The target was an HTH iclR-type domain-containing protein from Microbacteriaceae.

Target sequence: MADLSCLELQLALNTVEGVELMRALDSGPLTLSDLGRHTGVDVLPLARITRTLMGYGVLVRRQNGEYARTDISAREAVAH

Starting nanobody binder, numbered sequentially along the chain: QVQLVESGGGSVQAGGSLRLSCAASGVSVSRLDMGWFRQAPGKQREFVAAIMSEDGETYYADSVKGRFTITRDNAKNTMYLQMDSLKPEDTAVYYCNANLAPTLVNTRSYWGQGTQVTVSS

Backbone model:
Amino acid sequence: MADLSCLELQLALNTVEGVELMRALDSGPLTLSDLGRHTGVDVLPLARITRTLMGYGVLVRRQNGEYARTDISAREAVAH
Amino acid sequence: QVQLVESGGGSVQAGGSLRLSCAASGVSVSRLDMGWFRQAPGKQREFVAAIMSEDGETYYADSVKGRFTITRDNAKNTMYLQMDSLKPEDTAVYYCNANLAPTLVNTRSYWGQGTQVTVSS
């Protein structure tokens, strides 16, 4: 049986929306509005995805409202 | 079945205020990630504000920060958008939007019918 936390993270990272979000952040931190513009994903699903990724330590929200990738590797995040 | 019904739209002069309501049925608003979007004629729909299901965290478009406030009343099963210091560029049809939280898969969106807001100079 798949771990529910692992499944949730896998869904977030492997959807088109999750892939586009992570790719957009390759060039540096972005706000939620910027992510919406770069990915074409509606802000409401983006807010949910970013909150999920923050919960697993994959993203952090900076004081200025930007989201940035962390040092947590995909390997370590998936292990959860 | 989830339904969203907007109300409170209308015409107002610049500098005025309006309060939009989005009444939900078929599900508790506490289980919904909810937001407001707007669309002016000939433009793409744009994000205005959102409120998340669990902790009620809010997000605002830069163009409305400090002027608009999104809130939720679980007892009335209704989300609100308080719009202050209205400008002609706020003129649009405003739509209530909701996604059933916390699922990431099959993100089913529910949309209201829209309510017209017209701000005249």
């Amino acid at each position: 049986m798949a771990d529910l936390s692992c499944l949730e993270l896998q869904l977030a990272l492997n959807t088109v929306e999750g892939v586009e979000l992570m790719r957009a952040l390759d060039s540096g931190p972005l706000t939620l509005s910027d992510l919406g513009r770069h990915t074409g994903v509606d802000v409401l699903p983006l807010a949910r995805i970013t909150r999920t990724l923050m919960g697993y330590g994959v993203l952090v929200r900076r004081q200025n409202g930007e989201y940035a990738r962390t040092d947590i590797s995909a390997r370590e995040a998936v292990a959860h | 079945q989830v339904q969203l019904v907007e109300s409170g739209g209308g015409s107002v002069q610049a500098g005025g205020s309006l309060r939009l309501s989005c009444a939900a049925s078929g599900v508790s608003v506490s289980r919904l990630d909810m937001g407001w979007f707007r669309q002016a004629p000939g433009k793409q729909r744009e994000f205005v504000a959102a409120i998340m299901s669990e902790d009620g965290e809010t997000y605002y478009a830069d163009s409305v920060k400090g002027r608009f406030t999104i809130t939720r009343d679980n007892a009335k099963n209704t989300m609100y958008l308080q719009m202050d210091s209205l400008k002609p560029e706020d003129t649009a049809v405003y739509y209530c939007n909701a996604n059933l939280a916390p699922t990431l898969v099959n993100t089913r969106s529910y949309w209201g019918q829209g309510t017209q807001v017209t701000v005249s100079s």

All structures and outcomes here came from computation, and no affinity was measured.

The first variant, carrying N97→E in the binder's CDR3, was predicted to associate with the target less readily than the starting design. N97 had only grazed target L44, and the mutant gave no reliable pose. An acid placed near target D42 may have been unwelcome in this background. The starting design remained the incumbent.

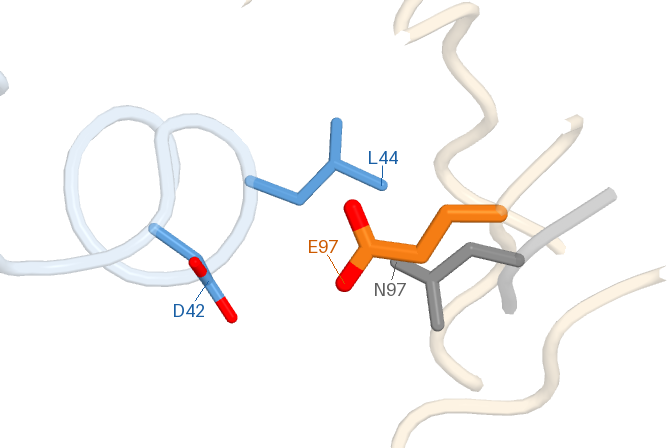
N97→E near target D42 and L44, with the old side chain in gray, the new one in orange and target residues in blue. These views use one predicted model apiece and draw its polar contacts as dashes; the discussion ignores those that don't recur across predictions.

Computed for N97→E together with N99→Y, also in CDR3: tighter binding. N99 had packed against target L44, whereas Y99 lay across target D42, L44 and P45 and hydrogen-bonded to D42. E97 packed on L44 despite the nearby like charge of D42. Binder F37 gained contact with target V43, and binder Y59 lost target A47. Only the tyrosine separated this variant from the first, so its broad ring and hydroxyl probably made the difference. Both mutations entered the incumbent.

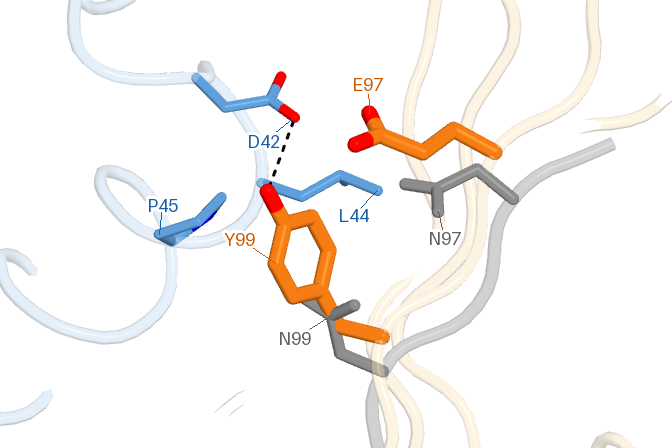
N97→E and N99→Y with target D42, L44 and P45.

The Y59→W variant, altered in CDR2, underperformed the incumbent in predicted binding. The larger ring kept the contact with target L32 and reached A47, but binder S53 lost its hydrogen bond to target R48. The extra packing may have come at the cost of shifting the loop. Y59 stayed.

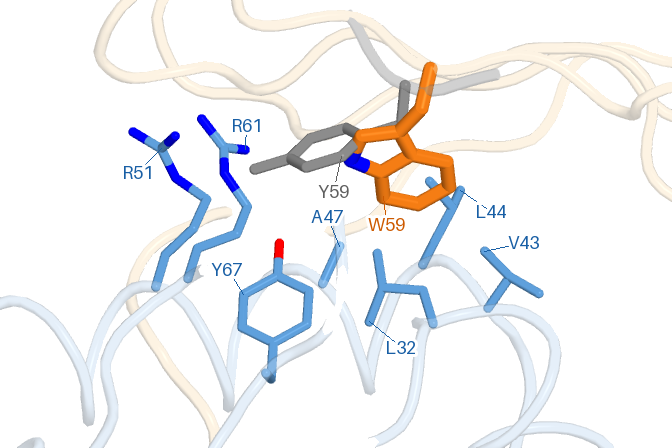
Y59→W among target L32, A47, R51, R61 and Y67.

With E54→D and E57→D made in CDR2, recognition of the target was expected to continue essentially unaltered. E54 had formed a salt bridge with target R48, and D54 bridged both R48 and R51. E57 had bridged target R51 and R61, but D57 kept only R51. The hydrogen bond from binder S53 to R48 also disappeared. The shorter acids seemed to redistribute the pairing with no net gain, and neither was kept.

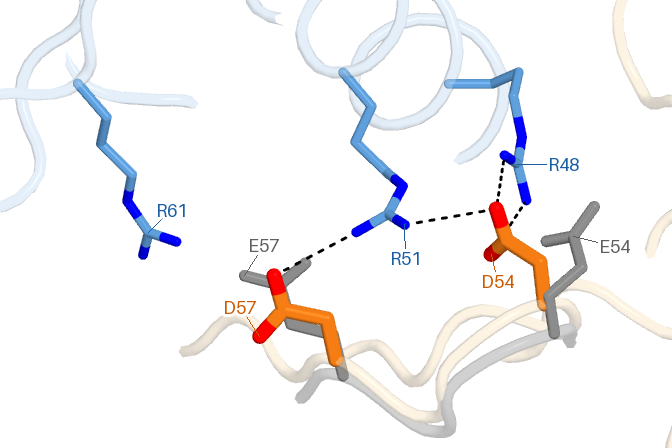
E54→D and E57→D with target R48, R51 and R61.

Under G35→R, in CDR1, modelled binding was far worse. The glycine had sat just within reach of target L44, and with arginine no dependable pose emerged. A long, charged side chain probably had no room against this nonpolar part of the target. The incumbent kept G35.

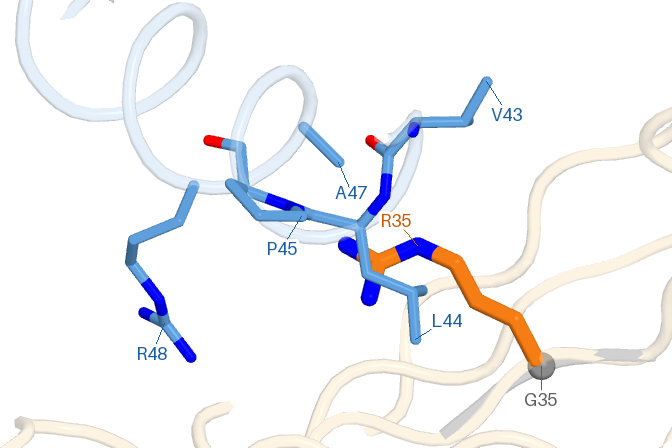
G35→R laid onto the earlier design's pose, beside target V43, L44, P45, A47 and R48.

The variant combining G35→F with S53→N in CDR2 was predicted to associate far less readily than the incumbent. G35 had lightly touched target L44 and S53 had hydrogen-bonded to target R48, but the mutant could not be placed with confidence. Phenylalanine suits a leucine chemically, so crowding was a plausible cause, although S53→N could have contributed. Both were discarded.

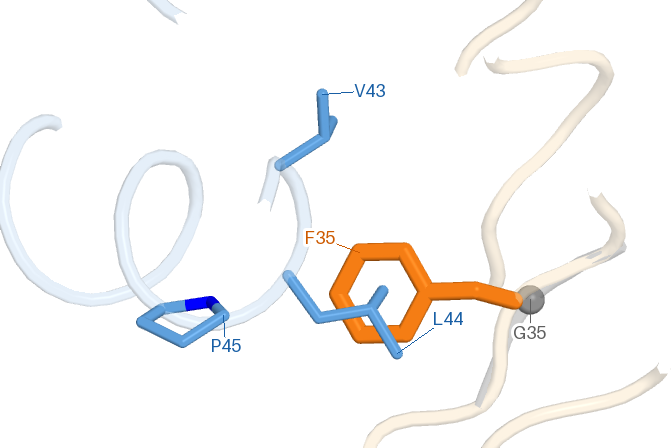
G35→F laid onto the earlier design's pose, beside target V43, L44 and P45.

Computed for D33→S in CDR1 with Y99→S in CDR3: much weaker binding. D33 had formed a salt bridge with target R48, and Y99 had covered target D42, L44 and P45. Serine offers neither the charge nor the broad surface, and no trustworthy pose remained. Either loss might have been enough. The incumbent was unchanged.

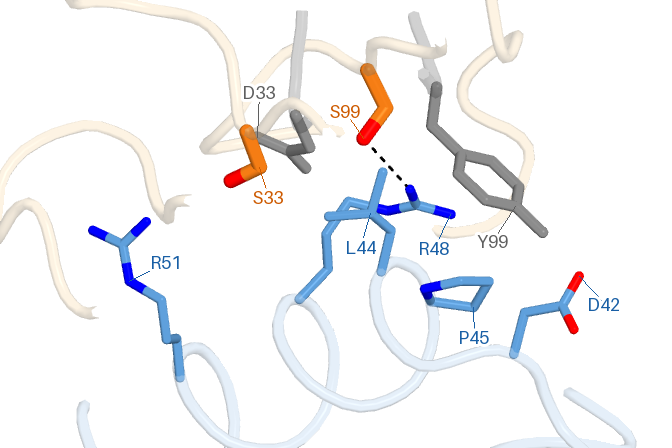
D33→S and Y99→S with target D42, L44, P45, R48 and R51.

The variant with M52→D in CDR2 and V105→Y in CDR3 fell far short of the incumbent in predicted binding. M52 had packed against target A47, R48 and R51, and V105 against target L11; the mutant's placement was unresolved. Arginines have nonpolar stems as well as charged tips, and aspartate may have been a poor substitute for a methionine lying along them. The bulkier residue at 105 was an equally untested suspect. Neither mutation was retained.

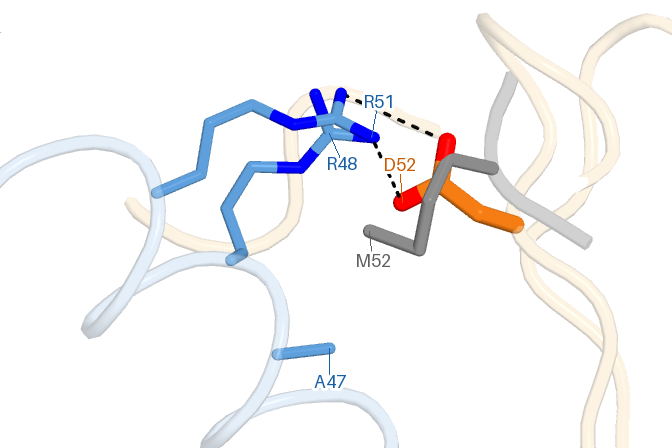
M52→D with target A47, R48 and R51.

With E54→L and E97→L in place, recognition of the target was expected to deteriorate. Leucine at 54 could not reproduce the salt bridge to target R48. At 97 it removed a like charge near target D42 and might have suited L44, but there was no reliable pose in which to check. The lost charge pair was a possible, unisolated cause, and the incumbent stood.

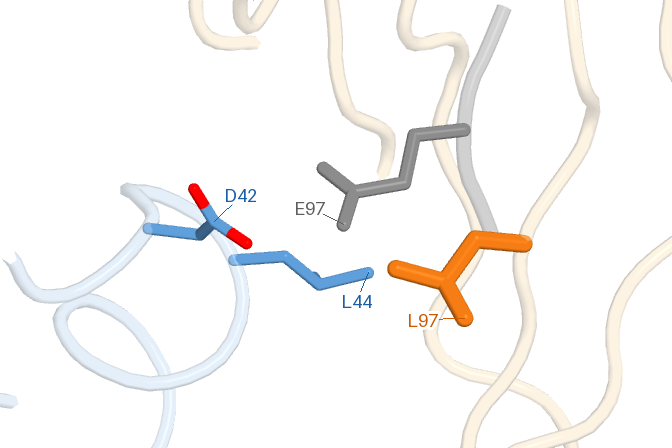
E97→L near target D42 and L44.

Under E54→D with Y59→D, both in CDR2, modelled binding was better. D54 kept the salt bridge to target R48 and added R51, while binder E57 lost its bridge to R51. D59 still packed on target L32, as the tyrosine had, and gained a hydrogen bond to target Y67. A small acid plausibly suited this spot near target R61, though this comparison alone could not divide the credit. The pair was carried forward.

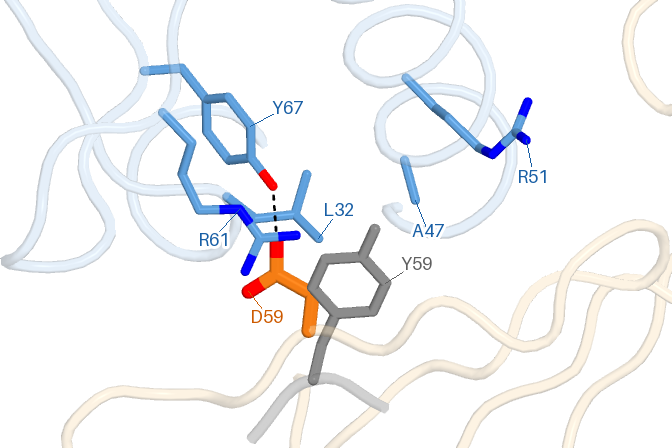
Y59→D among target L32, A47, R51, R61 and Y67.

The E97→R variant was predicted to associate about as readily as the incumbent. Arginine turned the like-charge encounter with target D42 into a salt bridge and still packed on L44, while binder D54 lost its bridge to target R51. The changes may have cancelled, or the packing that both long side chains supplied may have mattered more than their charge. E97 stayed.

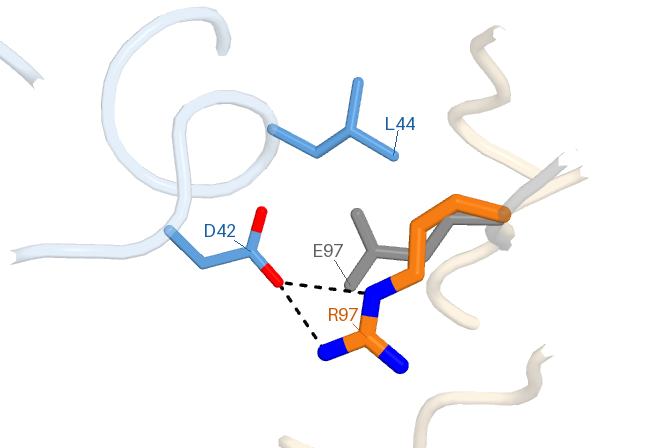
E97→R with target D42 and L44.

Computed for D55→E with T58→Q, both in CDR2: weaker binding. E55 preserved the salt bridge to target R51. The backbone of T58 had hydrogen-bonded to target R61, whereas Q58 hardly reached it. A side-chain change can move the backbone, and that may have been the cost here, although the longer acid at 55 was not cleared. Both were dropped.

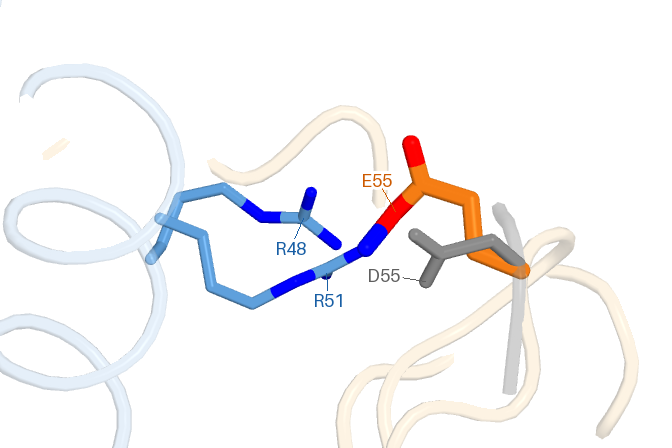
D55→E with target R48 and R51.

The variant carrying G35→Y and Y99→F badly underperformed the incumbent in predicted binding. It put a large ring where glycine had skimmed target L44, removed the hydroxyl with which Y99 could bond to target D42, and yielded no credible pose. Every bulky replacement of G35 had ended this way, which suggested crowding and left the hydroxyl's own worth unknown. The incumbent was kept.

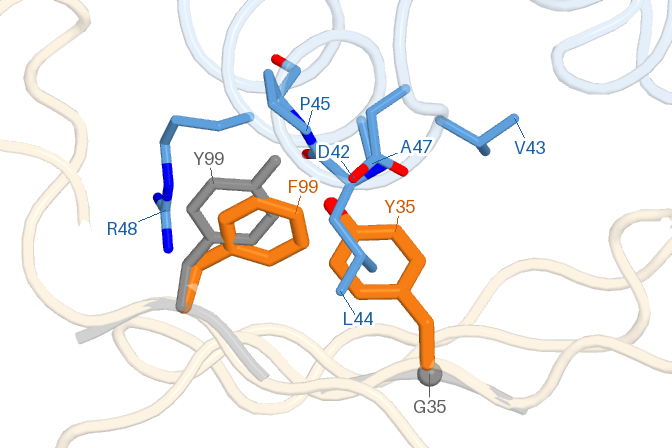
G35→Y and Y99→F laid onto the earlier design's pose, with target D42, V43, L44, P45 and R48.

With the reversions D59→Y and E97→N, recognition of the target was expected to decline. Y59 packed on target L32 and A47 but lacked the hydrogen bond to Y67. N97 only brushed target L44, and binder F37 lost its packing on V43 and L44. Restoring the bridge from binder E57 to target R51 and removing the like charge near D42 apparently did not compensate. D59 and E97 were retained.

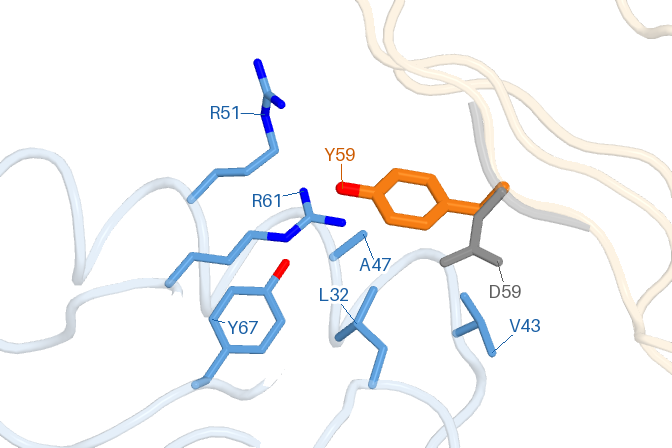
D59→Y with the old binder laid onto the new pose, among target L32, A47, R61 and Y67.

Under E57→D alone, modelled binding was better. In the incumbent, E57 had made only marginal contact with target R51. D57 packed against R51 and formed salt bridges with both R51 and R61, although binder D54 gave up its bridge to R51. This variant differed from the earlier, neutral E54→D and E57→D variant only in having D59, so the aspartates at 57 and 59 seemed to work well together. It became the incumbent.

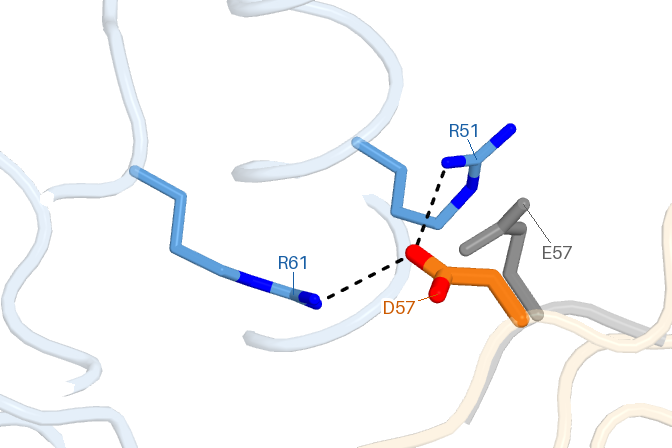
E57→D with target R51 and R61.

The D59→A variant was predicted to associate far less readily than the incumbent. By this point D59 packed on target L32, hydrogen-bonded to Y67 and formed a salt bridge with R61; alanine kept only a faint touch on L32. Binder T58 also lost its backbone bond to R61, and binder T103 its packing on target P45 and R48. Regained links from binder S53 to R48 and binder D54 to R51 did not make up for this. The carboxylate appeared to help seat the wider interface, and D59 stayed.

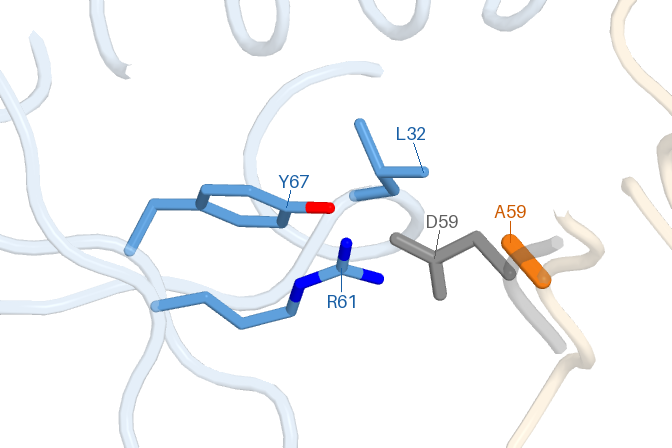
D59→A with target L32, R61 and Y67.

Computed for M52→D with T103→M in CDR3: much weaker binding. M52 had rested on target A47, R48 and R51, and T103 on target P45 and R48. No convincing pose was found for the mutant. Both variants containing M52→D had fared this way, which cast suspicion on losing the methionine, though it was never changed alone. Neither mutation was adopted.

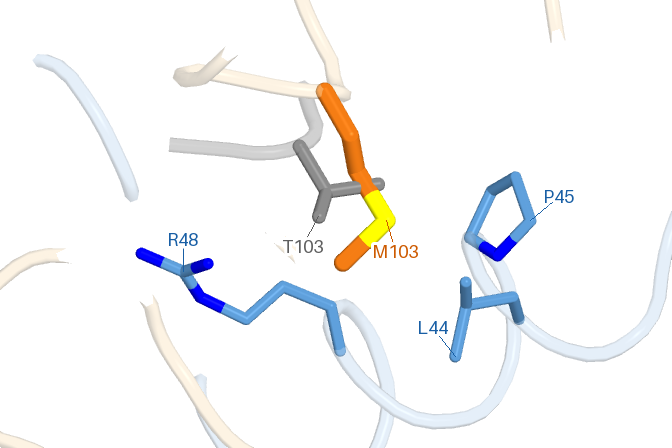
T103→M near target L44, P45 and R48.

The best design was therefore the incumbent established by E57→D, which carried E54→D, E57→D, Y59→D, N97→E and N99→Y. Its predicted binding was far better than that of the starting design, with moderate confidence in the modelled interface.

Final sequence: QVQLVESGGGSVQAGGSLRLSCAASGVSVSRLDMGWFRQAPGKQREFVAAIMSDDGDTDYADSVKGRFTITRDNAKNTMYLQMDSLKPEDTAVYYCEAYLAPTLVNTRSYWGQGTQVTVSS

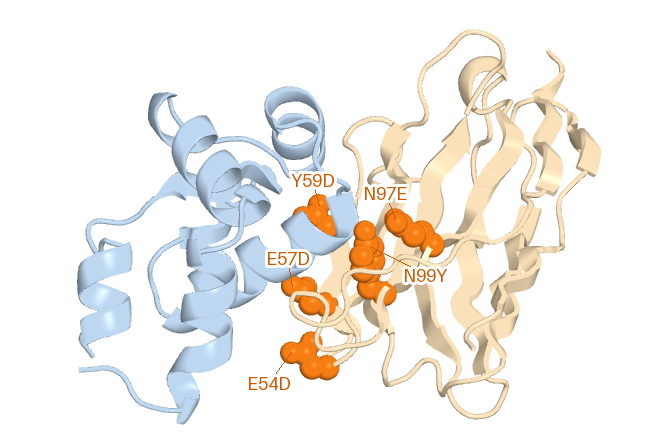
The final complex, with the target in pale blue, the binder in pale orange and the side chains that differ from the start as orange spheres.

The predictions favored a binder that met the target's arginines with short acids: D33 and D54 at R48, D55 and D57 at R51, and D57 and D59 at R61. The clearest case was binder position 59, where aspartate also engaged target L32 and Y67 and did better than tyrosine or alanine. Within this charged region, the favored designs kept nonpolar M52 against target A47 and the arginines, and T58 with its backbone bond to R61.

On the target's stretch from D42 to P45, the predictions favored packing, supplied by binder Y99, framework F37 and F47, and a long side chain of either charge at 97. Binder T103 rested on target P45 and R48, and L104, never varied, lay against target L11, A12, R48 and I49. The models argued against bulk at binder position 35 and against tryptophan or alanine at 59. Less certainly, because these mutations came in pairs, they disfavored an acid at 52, loss of charge at 33 or 54, and a small residue at 99.